# Antibody Fv design against a DUF4406 domain-containing protein

A tryptophan on a β-strand is the most distinctive residue of this site, and loops from both chains of the starting antibody rest against it. The target is a DUF4406 domain-containing protein from Burkholderiaceae, possibly one domain of it. All structures here, and all gains, losses and neutral effects, are computational estimates rather than measurements.

Target sequence: MRICLVGPLPDIAKVDASLFDGEAARLREFGFTVINPAEIDPDGTKSWRDRMRAHIEQIVTCDAVALLPGWERCRAAPLMHHIAATLNLWIFTVDELVDMQRKTAACS

Starting Fv: VH: EVKLLESGPGLVQPSQTLSLTCTVSGFSLTDYAVSWVRQPPGKGLEWIAAITHDGHTFYNSALKSRLSINRDTSKSQVFLKMNSLQTEDTAIYFCTRLDRRNGVDYWGPGTMVTVSS VL: DIQMTQSPPSLSASLGDKVTITCQASQDLYDTLAWYQQKPGKAPRQLIRYTSELALGTPSRFSGSGSGRDFSFSISNVASEDIASYYCLQYNLPQTFGAGTKLEIK

Predicted starting complex, target first:
């Protein structure tokens, strides 16, 4: 399953790579192919238009999106979410997806 | 056309392991997810597990510790295994085709599993 | 897991009535909700998919509506063949069925 992370994407330069990289690593441990926005323009050299084009090109190849906390608070992520919904991708939160893959029996 | 057919043991004893097979035809397991749903007698529908087109597995959280879903795409078969059976696991077990947009669009006829000593 | 609250648990209707069943989700489903009819001893049949789209072969007296977390299913002009149990399903993963609604005809 190819999963695109969707989270807070600032309008300028750099994404908060520590948040995205950590969540990408967790999902990759479960065998998912993860598209990490922090890896698209790591040096922050693309214009906002070119970053958005690159993100859209990746999400259209995905089976699902995984939403990070705070995704609603920026301009880019709600657009990516709308594209995912329109394309009928699976829509998860990262926490839900990790919990579903890592659940263990409760111990007393 | 599109068909799903469940097969299983019918009667099993508590603490044993259930093994169910779903044989599909009319579509490829590499194109669609397959989901298992059960229904205890006189009760509602309960989703159990799914396996996606690329082999990722998802489980009902209350049952996950006892469940395993696998497939053999070359034989068009999906397998469900449930350990540590109890009498409340008595149900009709349905195999279903799951589509991301359209939901569950095809059902097998179901197979009855009775857990009794 | 997403919680689905289906109401009512049972309905009694006269022929020709309009009936409505509701489902409420614990989070936004983005329209990934379907409705199923199940007659005794049979596998369920999909009637509505993607909130409001009729599945192939579904009579037009059946309809679905809603958005976000709140969804409705209606049968206009209830007929005797509509005696069944009805379930909503949110079909993202993990899937969740509503508890069901049993429809009886007076």
């Amino acid at each position: 399953m190819r999963i695109c992370l969707v989270g807070p994407l600032p309008d300028i330069a750099k994404v908060d790579a520590s948040l995205f990289d950590g969540e990408a690593a967790r999902l990759r441990e479960f065998g998912f192919t993860v598209i990490n926005p922090a890896e698209i323009d790591p040096d922050g050299t693309k214009s906002w238009r070119d970053r958005m084009r690159a993100h859209i090109e990746q999400i259209v190849t995905c089976d699902a999106v995984a939403l990070l906390p705070g995704w609603e608070r920026c301009r880019a992520a709600p657009l990516m979410h709308h594209i995912a919904a329109t394309l009928n991708l699976w829509i998860f939160t990262v926490d839900e997806l990790v919990d579903m893959q890592r659940k263990t029996a409760a111990c007393s | 056309e599109v068909k799903l057919l469940e097969s299983g043991p019918g009667l099993v004893q508590p603490s044993q392991t259930l093994s169910l097979t779903c044989t599909v035809s009319g579509f490829s397991l590499t194109d669609y997810a397959v989901s298992w749903v059960r229904q205890p007698p006189g009760k509602g529908l309960e989703w159990i597990a799914a396996i996606t087109h690329d082999g990722h597995t998802f489980y009902n959280s209350a049952l996950k510790s006892r469940l395993s879903i696998n497939r053999d795409t070359s034989k068009s078969q999906v397998f469900l295994k449930m350990n540590s059976l109890q009498t409340e696991d008595t149900a009709i077990y349905f195999c279903t085709r799951l589509d991301r947009r359209n939901g569950v669009d095809y059902w097998g006829p179901g197979t009855m599993v009775t857990v009794s000593s | 897991d997403i919680q689905m609250t289906q109401s009512p648990p049972s309905l009694s209707a006269s022929l020709g009535d309009k009936v409505t069943i509701t489902c409420q989700a614990s989070q936004d489903l983005y329209d990934t909700l379907a409705w199923y009819q199940q007659k005794p001893g049979k596998a369920p049949r999909q009637l509505i998919r993607y909130t409001s789209e009729l599945a192939l072969g579904t009579p037009s007296r059946f309809s679905g509506s809603g958005s976000g977390r709140d969804f409705s299913f209606s049968i206009s002009n209830v007929a005797s063949e509509d005696i069944a149990s009805y379930y909503c399903l949110q079909y993202n993963l993990p899937q969740t069925f509503g508890a069901g609604t049993k429809l009886e005809i007076k």

Binder residues carry H: for the heavy chain or L: for the light chain, and target residues have no prefix. Numbering is sequential along each chain. Each mutant is made from, and compared with, the best design so far, called the parent.

## The heavy-chain loops and the target's N-terminus

The first mutant is H:Thr52Tyr/H:His56Trp/H:Arg100Leu/L:Gln27Asn. In the parent, H:Thr52 lies against Met1, H:His56 against Met1 and Phe32, and H:Arg100 against Trp90, while L:Gln27 grazes Glu96. There is reason to expect that these mutations make binding weaker. The mutant cannot be placed reliably on the target, so contacts do not explain the loss.

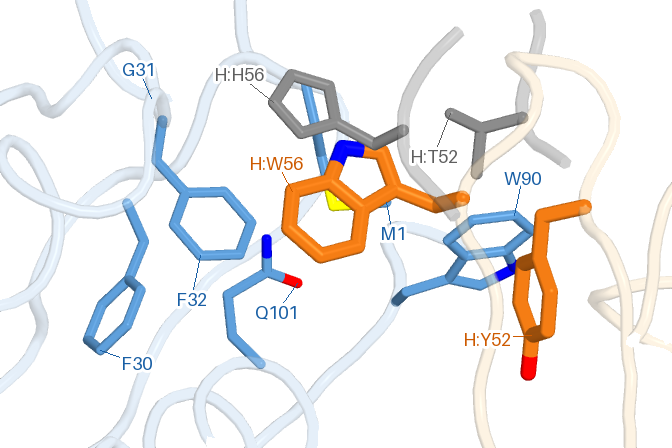
H:His56Trp and H:Thr52Tyr near Met1, Phe32 and Trp90, with old side chains in gray, new ones in orange and target residues in blue. Throughout, dashed lines are the polar contacts of just the one model drawn; the text follows the consensus of the predictions, so the two can differ.

H:Asp54Met replaces a CDR-H2 residue that touches Met1 and hydrogen-bonds to its backbone. The binder bearing it is predicted to engage the target less tightly than the parent does. Its pose is uncertain, but a methionine side chain cannot reproduce that hydrogen bond, which may matter in this version of the loop.

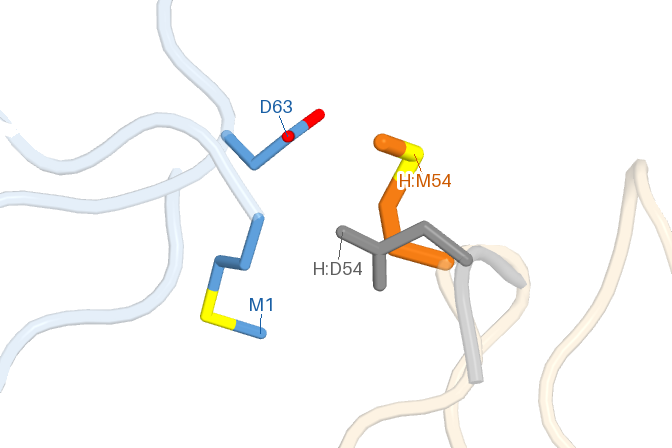
H:Asp54Met laid onto the parent's pose, beside Met1 and Asp63.

H:Asp54Ala/H:Leu98Ile/H:Arg100Asn/L:Leu93Trp changes the same aspartate and three residues around Trp90, of which L:Leu93 also meets Phe92. The change seems to hurt predicted binding. No dependable pose emerges, and either the missing carboxylate or a poorer fit around the indole could be responsible.

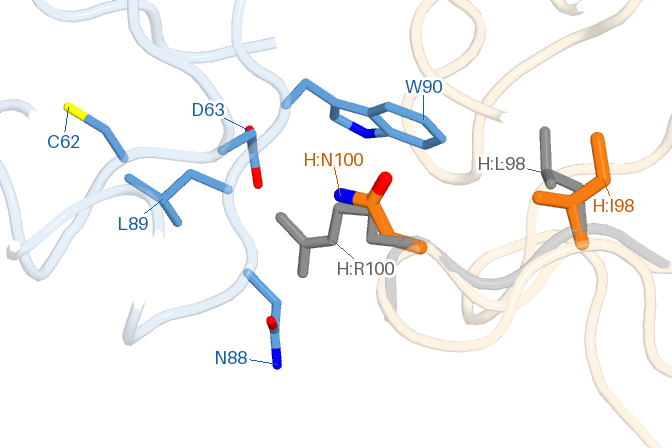
H:Arg100Asn and H:Leu98Ile laid onto the parent's pose, near Asn88, Leu89 and Trp90.

In H:Asp54Glu/H:Thr57Val/H:Phe58Asn/H:Arg101Pro, the acid beside Met1 is lengthened. The parent's H:Thr57 bonds through its backbone to Gln101, H:Phe58 covers Phe92, Leu97 and Met100, and H:Arg101 leans on Asn88. So altered, the binder is expected to bind less readily, and the starting design remains the parent. The new contacts are unresolved. Asparagine looks a poor substitute for a phenyl ring on a hydrophobic patch, though its effect is not isolated.

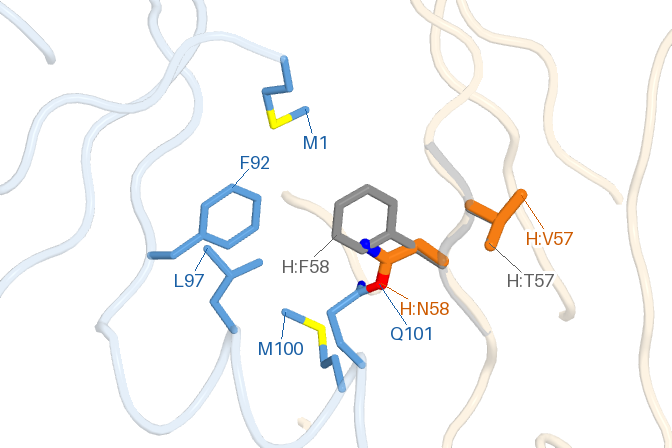
H:Phe58Asn and H:Thr57Val laid onto the parent's pose, near Phe92, Leu97, Met100 and Gln101.

H:His56Ser/L:Asp31Asn shrinks the residue over Met1 and Phe32 and neutralizes a CDR-L1 residue that has no lasting target contact. Where these mutations are made, predicted affinity climbs, and the mutant becomes the parent. H:Ser56 touches only Met1, and H:His53 gains a hydrogen bond to Asp63, while the bonds from L:Tyr30 to His81 and L:Tyr50 to Asn88 disappear. A smaller side chain may let CDR-H2 settle better, but either mutation could account for the gain.

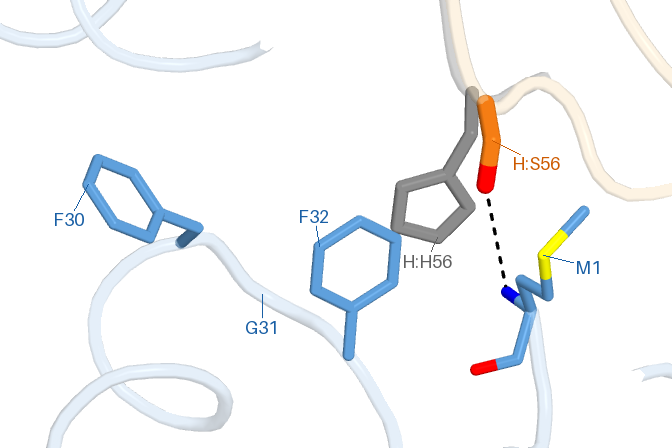
H:His56Ser beside Met1, Phe30, Gly31 and Phe32.

## CDR-H3, Asn88 and Trp90

H:Arg101His alters the residue resting on Asn88. The modelled interface is plausibly about as stable as before, and the mutation is not carried forward. The histidine hydrogen-bonds to Asn88 through its own backbone, and the even result suggests that arginine's length and charge are dispensable here.

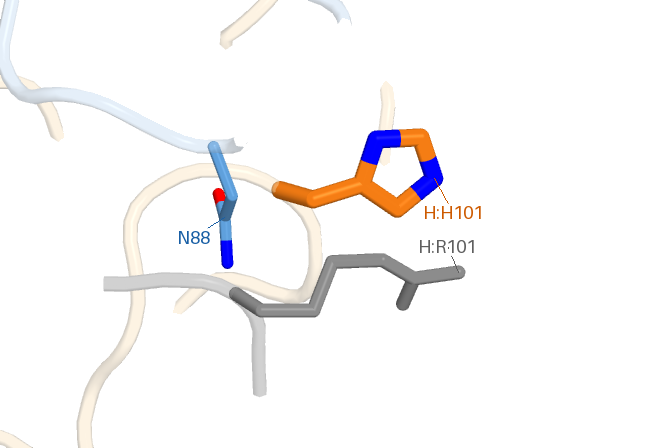
H:Arg101His next to Asn88.

H:Asp99Thr removes a negative charge from a CDR-H3 position with no consistent target contact. There is reason to expect that it makes binding much stronger, and this mutant becomes the parent. The threonine only brushes Trp90, and the main changes lie elsewhere. H:Trp47 now meets Met100, and H:Tyr59 forms a main-chain hydrogen bond with Met100 and lies against Arg102, although H:Lys64 leaves Lys103 and L:Leu93 leaves Phe92. The effect is probably indirect: losing a carboxylate near the interface may lower the cost of shedding water or help the Fv seat itself.

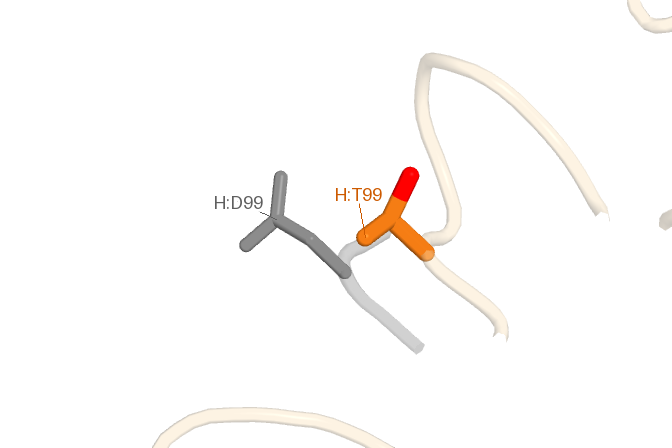
H:Asp99Thr, with no target residue near enough to be drawn.

## CDR-H2 and the hydrophobic face from Trp90 to Met100

H:Phe58Trp/L:Gln27Leu/L:Tyr30Thr/L:Asn92Lys enlarges a ring that now sits among Met1, Phe92, Leu97 and Met100. In the parent, L:Gln27 skims Glu96, L:Tyr30 lies on His81, and L:Asn92 hydrogen-bonds to the Ile91 backbone. The binder bearing these mutations is predicted to engage the target far less tightly. With no trustworthy pose, crowding at H:58 and loss of the asparagine's bond are only candidate causes.

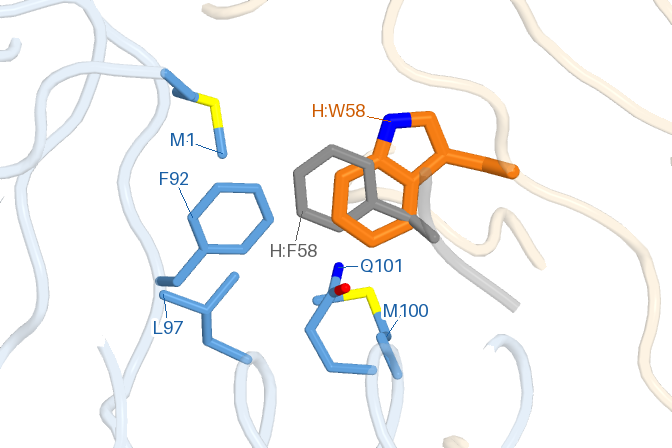
H:Phe58Trp among Met1, Phe92, Leu97 and Met100.

H:His53Arg/H:Leu98Met replaces the histidine bonded to Asp63 and a leucine that contacts Trp90. The change seems to hurt predicted binding badly. The complex cannot be modelled with confidence, and this pair alone does not show which of the longer, more flexible side chains is at fault.

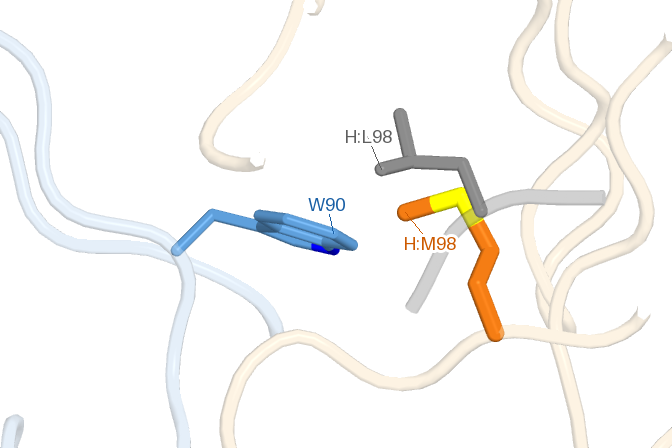
H:Leu98Met beside Trp90.

H:Asp54Val removes a carboxylate that bonds to the Met1 backbone but also sits near the like charge of Asp63. With this mutation, the binder is expected to bind far less readily. Its placement is uncertain. In these surroundings, the hydrogen bond may be worth more than any relief from repulsion.

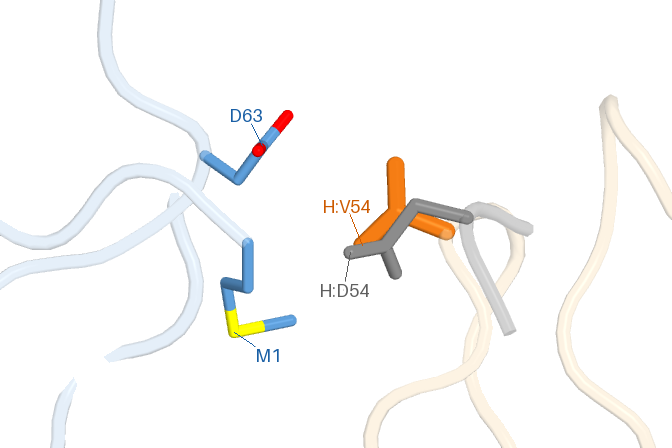
H:Asp54Val laid onto the parent's pose, beside Met1 and Asp63.

H:Leu98Tyr/L:Tyr30Gln/L:Tyr91Met/L:Pro94Ala spans both chains. H:Leu98 rests on Trp90, L:Tyr30 on His81 and L:Pro94 on Met100, while L:Tyr91 just reaches Trp90. Where these mutations are made, computed affinity drops sharply. L:Met91 has no regular contact, and the other new residues keep their predecessors' partners. Packing is lost between H:Asp54 and Met1, H:Phe58 and Phe92, and L:Leu93 and Met100, suggesting that differently shaped side chains can keep their own contacts yet loosen others.

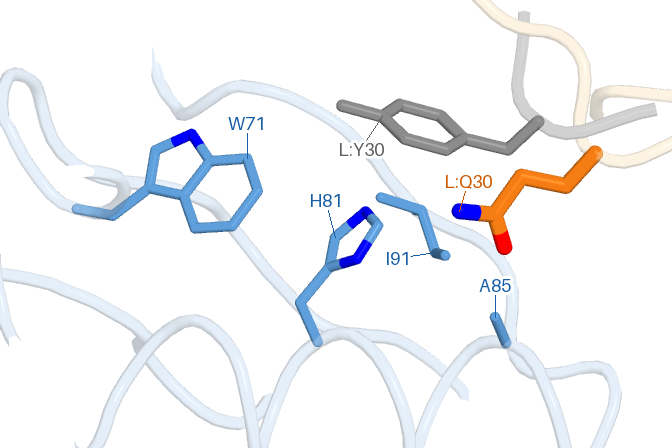
L:Tyr30Gln near Trp71, His81, Ala85 and Ile91.

H:Asp54Tyr/H:Phe58Ile/H:Arg100Ile/L:Leu93Phe changes the aspartate at Met1 and the ring on the Phe92 patch. It also replaces H:Arg100, which runs along Asn88, Leu89 and Trp90 and bonds to the Leu89 backbone, and L:Leu93, which touches Trp90 and Met100. The modelled interface is plausibly much less stable, and the parent is unchanged. No clear pose is available to explain this, but hydrophobic and aromatic character alone appears insufficient.

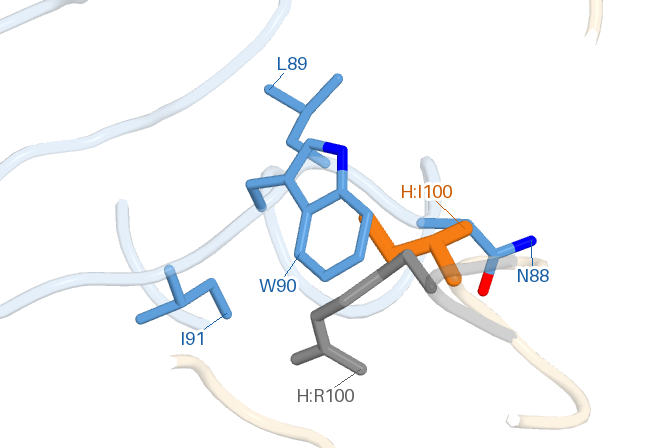
H:Arg100Ile laid onto the parent's pose, along Asn88, Leu89, Trp90 and Ile91.

## CDR-L1 and the Met1–Asp63 edge

H:Asp54Gly/L:Tyr30Arg removes the side chain bonded to Met1 and puts a positive charge in place of the ring on His81. There is reason to expect that this makes binding weaker. L:Arg30 forms a salt bridge with Glu96 and a hydrogen bond to the Ile91 backbone, while H:Gly54 hardly reaches Asp63. The Fv shifts, parting H:Trp47 from Met100 and H:Thr52 from Met1 and breaking the bond between H:His53 and Asp63. The new polar contacts apparently do not repay these heavy-chain losses.

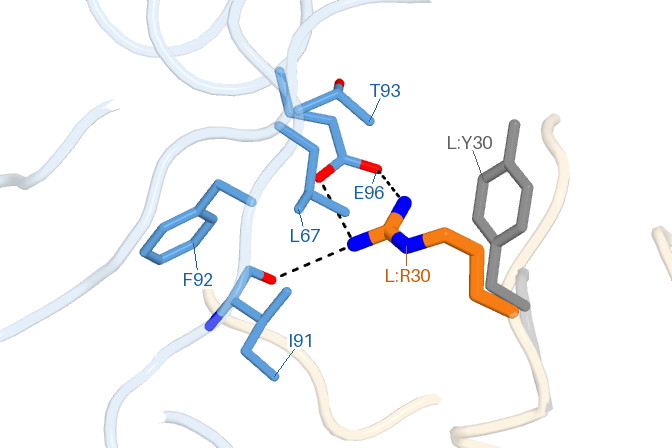
L:Tyr30Arg near Ile91, Phe92 and Glu96, with the parent laid onto the new pose.

H:Ser56Phe/H:Thr99Asp/L:Thr32Tyr/L:Pro94Arg alters the serine on Met1, the threonine near Trp90, a CDR-L1 residue without a steady partner, and the proline on Met100. The change seems to hurt predicted binding greatly. In a shifted pose, H:Phe56 covers Met1, Gly31 and Phe32, and L:Tyr32 bonds to Asn88 and the Ala85 backbone, but neither L:Arg94 nor H:Trp47 holds Met100. Restoring H:Asp99 undoes an earlier large gain and probably contributes, though its share is unknown.

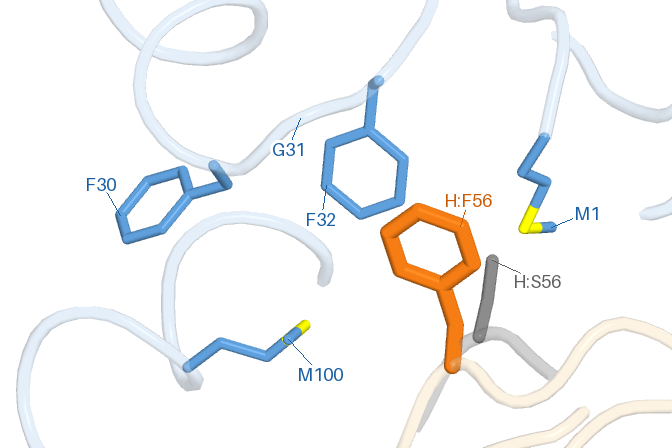
H:Ser56Phe near Met1, Gly31, Phe32 and Met100.

H:Asp54Ser/H:Ser56Phe changes two CDR-H2 neighbours of Met1. With this pair, the binder is expected to bind much less readily. H:Phe56 reaches Met1 and Phe32, but H:Ser54 only grazes Met1, H:Thr52 leaves it, and H:Trp47 and H:Tyr59 lose their hold on Met100. Every mutant that introduces a large ring at H:56 has fared worse, which hints that bulk there unseats the loop, although none tests it alone.

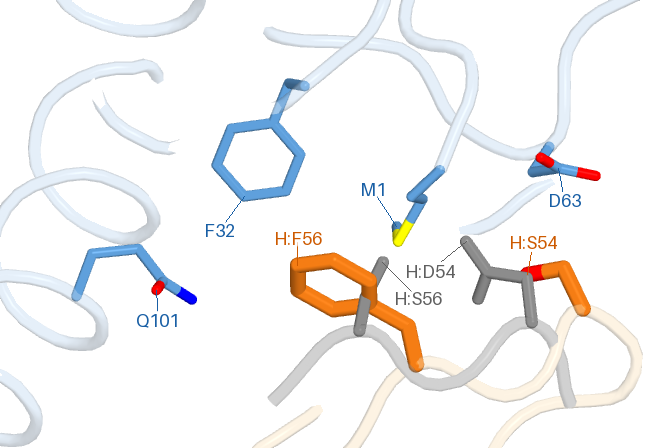
H:Ser56Phe and H:Asp54Ser near Met1, Phe32 and Asp63.

H:His53Arg, now made alone, replaces the histidine that touches and hydrogen-bonds to Asp63. The binder is predicted to bind far less readily. Arginine could in principle pair with the aspartate, yet it finds no stable partner. The pose moves, and the same H:Trp47, H:Thr52 and H:Tyr59 contacts are lost. Histidine's compact shape probably matters more here than a positive charge, and this mutation may suffice to explain the earlier H:His53Arg/H:Leu98Met result.

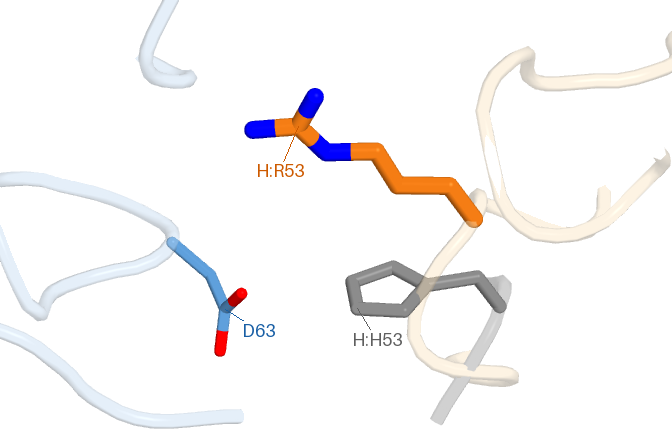
H:His53Arg beside Asp63.

H:Thr52Val/H:Asp54Val/L:Tyr30Phe/L:Tyr91His changes the threonine on Met1 and Trp90, the aspartate between Met1 and Asp63, the tyrosine on His81 and the tyrosine at the fringe of Trp90. Where these mutations are made, predicted affinity climbs, and the mutant becomes the parent. H:Val52 keeps both partners, H:Val54 lies against Met1 and Asp63, L:Phe30 reaches Trp71 as well as His81, and L:His91 stays peripheral. H:Arg101 gains a backbone hydrogen bond to Asn88 as H:Arg100 releases Asn88 and Leu89.

H:Asp54Val alone is strongly unfavorable in the same parent, so its effect depends on the accompanying mutations. The two valines may together give Met1 a nonpolar surface that compensates for the hydrogen bond, but the light-chain changes could equally contribute.

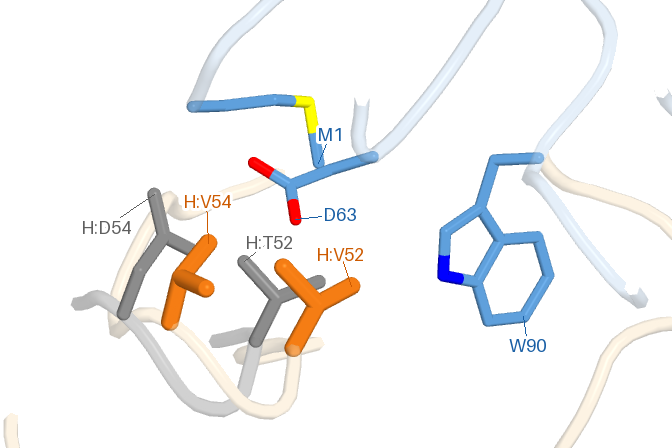
H:Asp54Val and H:Thr52Val near Met1, Asp63 and Trp90.

H:Val54Arg puts a long, charged side chain in place of the valine touching Met1 and Asp63. The modelled interface is plausibly less stable, and valine is retained. The arginine forms a salt bridge with Asp63 but does not touch Met1. H:Val52 also loses Met1, and H:Ser61 loses the target's Asp99. The ion pair seems to be worth less than the packing it displaces.

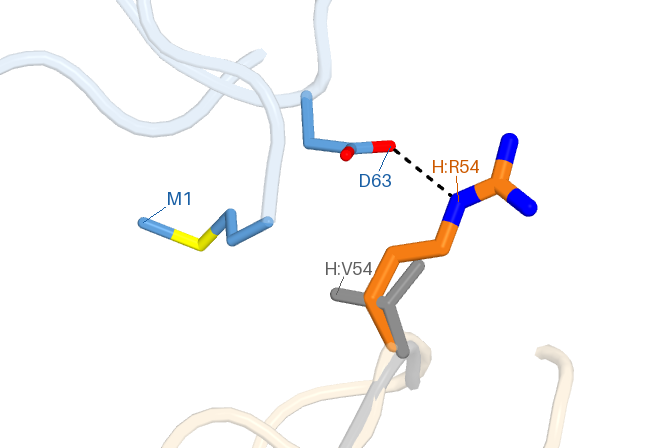
H:Val54Arg beside Met1 and Asp63.

## The whole interface

The best design carries H:Thr52Val/H:Asp54Val/H:His56Ser/H:Asp99Thr and L:Tyr30Phe/L:Asp31Asn/L:Tyr91His. It is predicted to bind far better than the starting Fv, and its interface is modelled with confidence.

Final Fv: VH: EVKLLESGPGLVQPSQTLSLTCTVSGFSLTDYAVSWVRQPPGKGLEWIAAIVHVGSTFYNSALKSRLSINRDTSKSQVFLKMNSLQTEDTAIYFCTRLTRRNGVDYWGPGTMVTVSS VL: DIQMTQSPPSLSASLGDKVTITCQASQDLFNTLAWYQQKPGKAPRQLIRYTSELALGTPSRFSGSGSGRDFSFSISNVASEDIASYYCLQHNLPQTFGAGTKLEIK

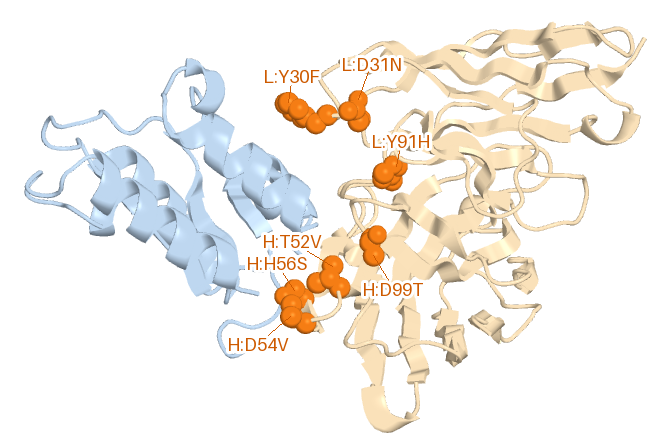
The whole final complex, with the target in pale blue, the binder in pale orange and side chains that differ from the start as orange spheres.

The predictions favor closely fitted packing around Met1, Trp90 and Met100. Met1 is met by small side chains at H:52, H:54 and H:56 and by H:Phe58, whose ring also covers Phe92, Leu97 and Met100. Trp90 lies against H:Val52, H:Leu98, H:Arg100 and L:Leu93, while H:Trp47 and L:Pro94 help enclose Met100. An aromatic ring at L:30 suits Trp71 and His81. Most of these positions change only in groups, so their individual preferences are tentative.

The clearest single-position preferences are for histidine over arginine at H:53, facing Asp63, and for neutral threonine over aspartate at H:99. H:101 accepts arginine or histidine. The modelled hydrogen bonds rely on backbone atoms, including that of L:Asn92 to Ile91 and those from CDR-H2 and the adjoining framework to the target's Asp99–Arg102 stretch, so preserving the pose appears important.

The predictions disfavor mutants with large rings at H:56, those that replace H:Phe58, and those that place arginine opposite Asp63 or Glu96, even when a salt bridge forms. They favor giving up the aspartate at H:54 only for valine accompanied by H:Val52, L:Phe30 and L:His91, a combination that keeps the packing on Met1 and Met100 intact.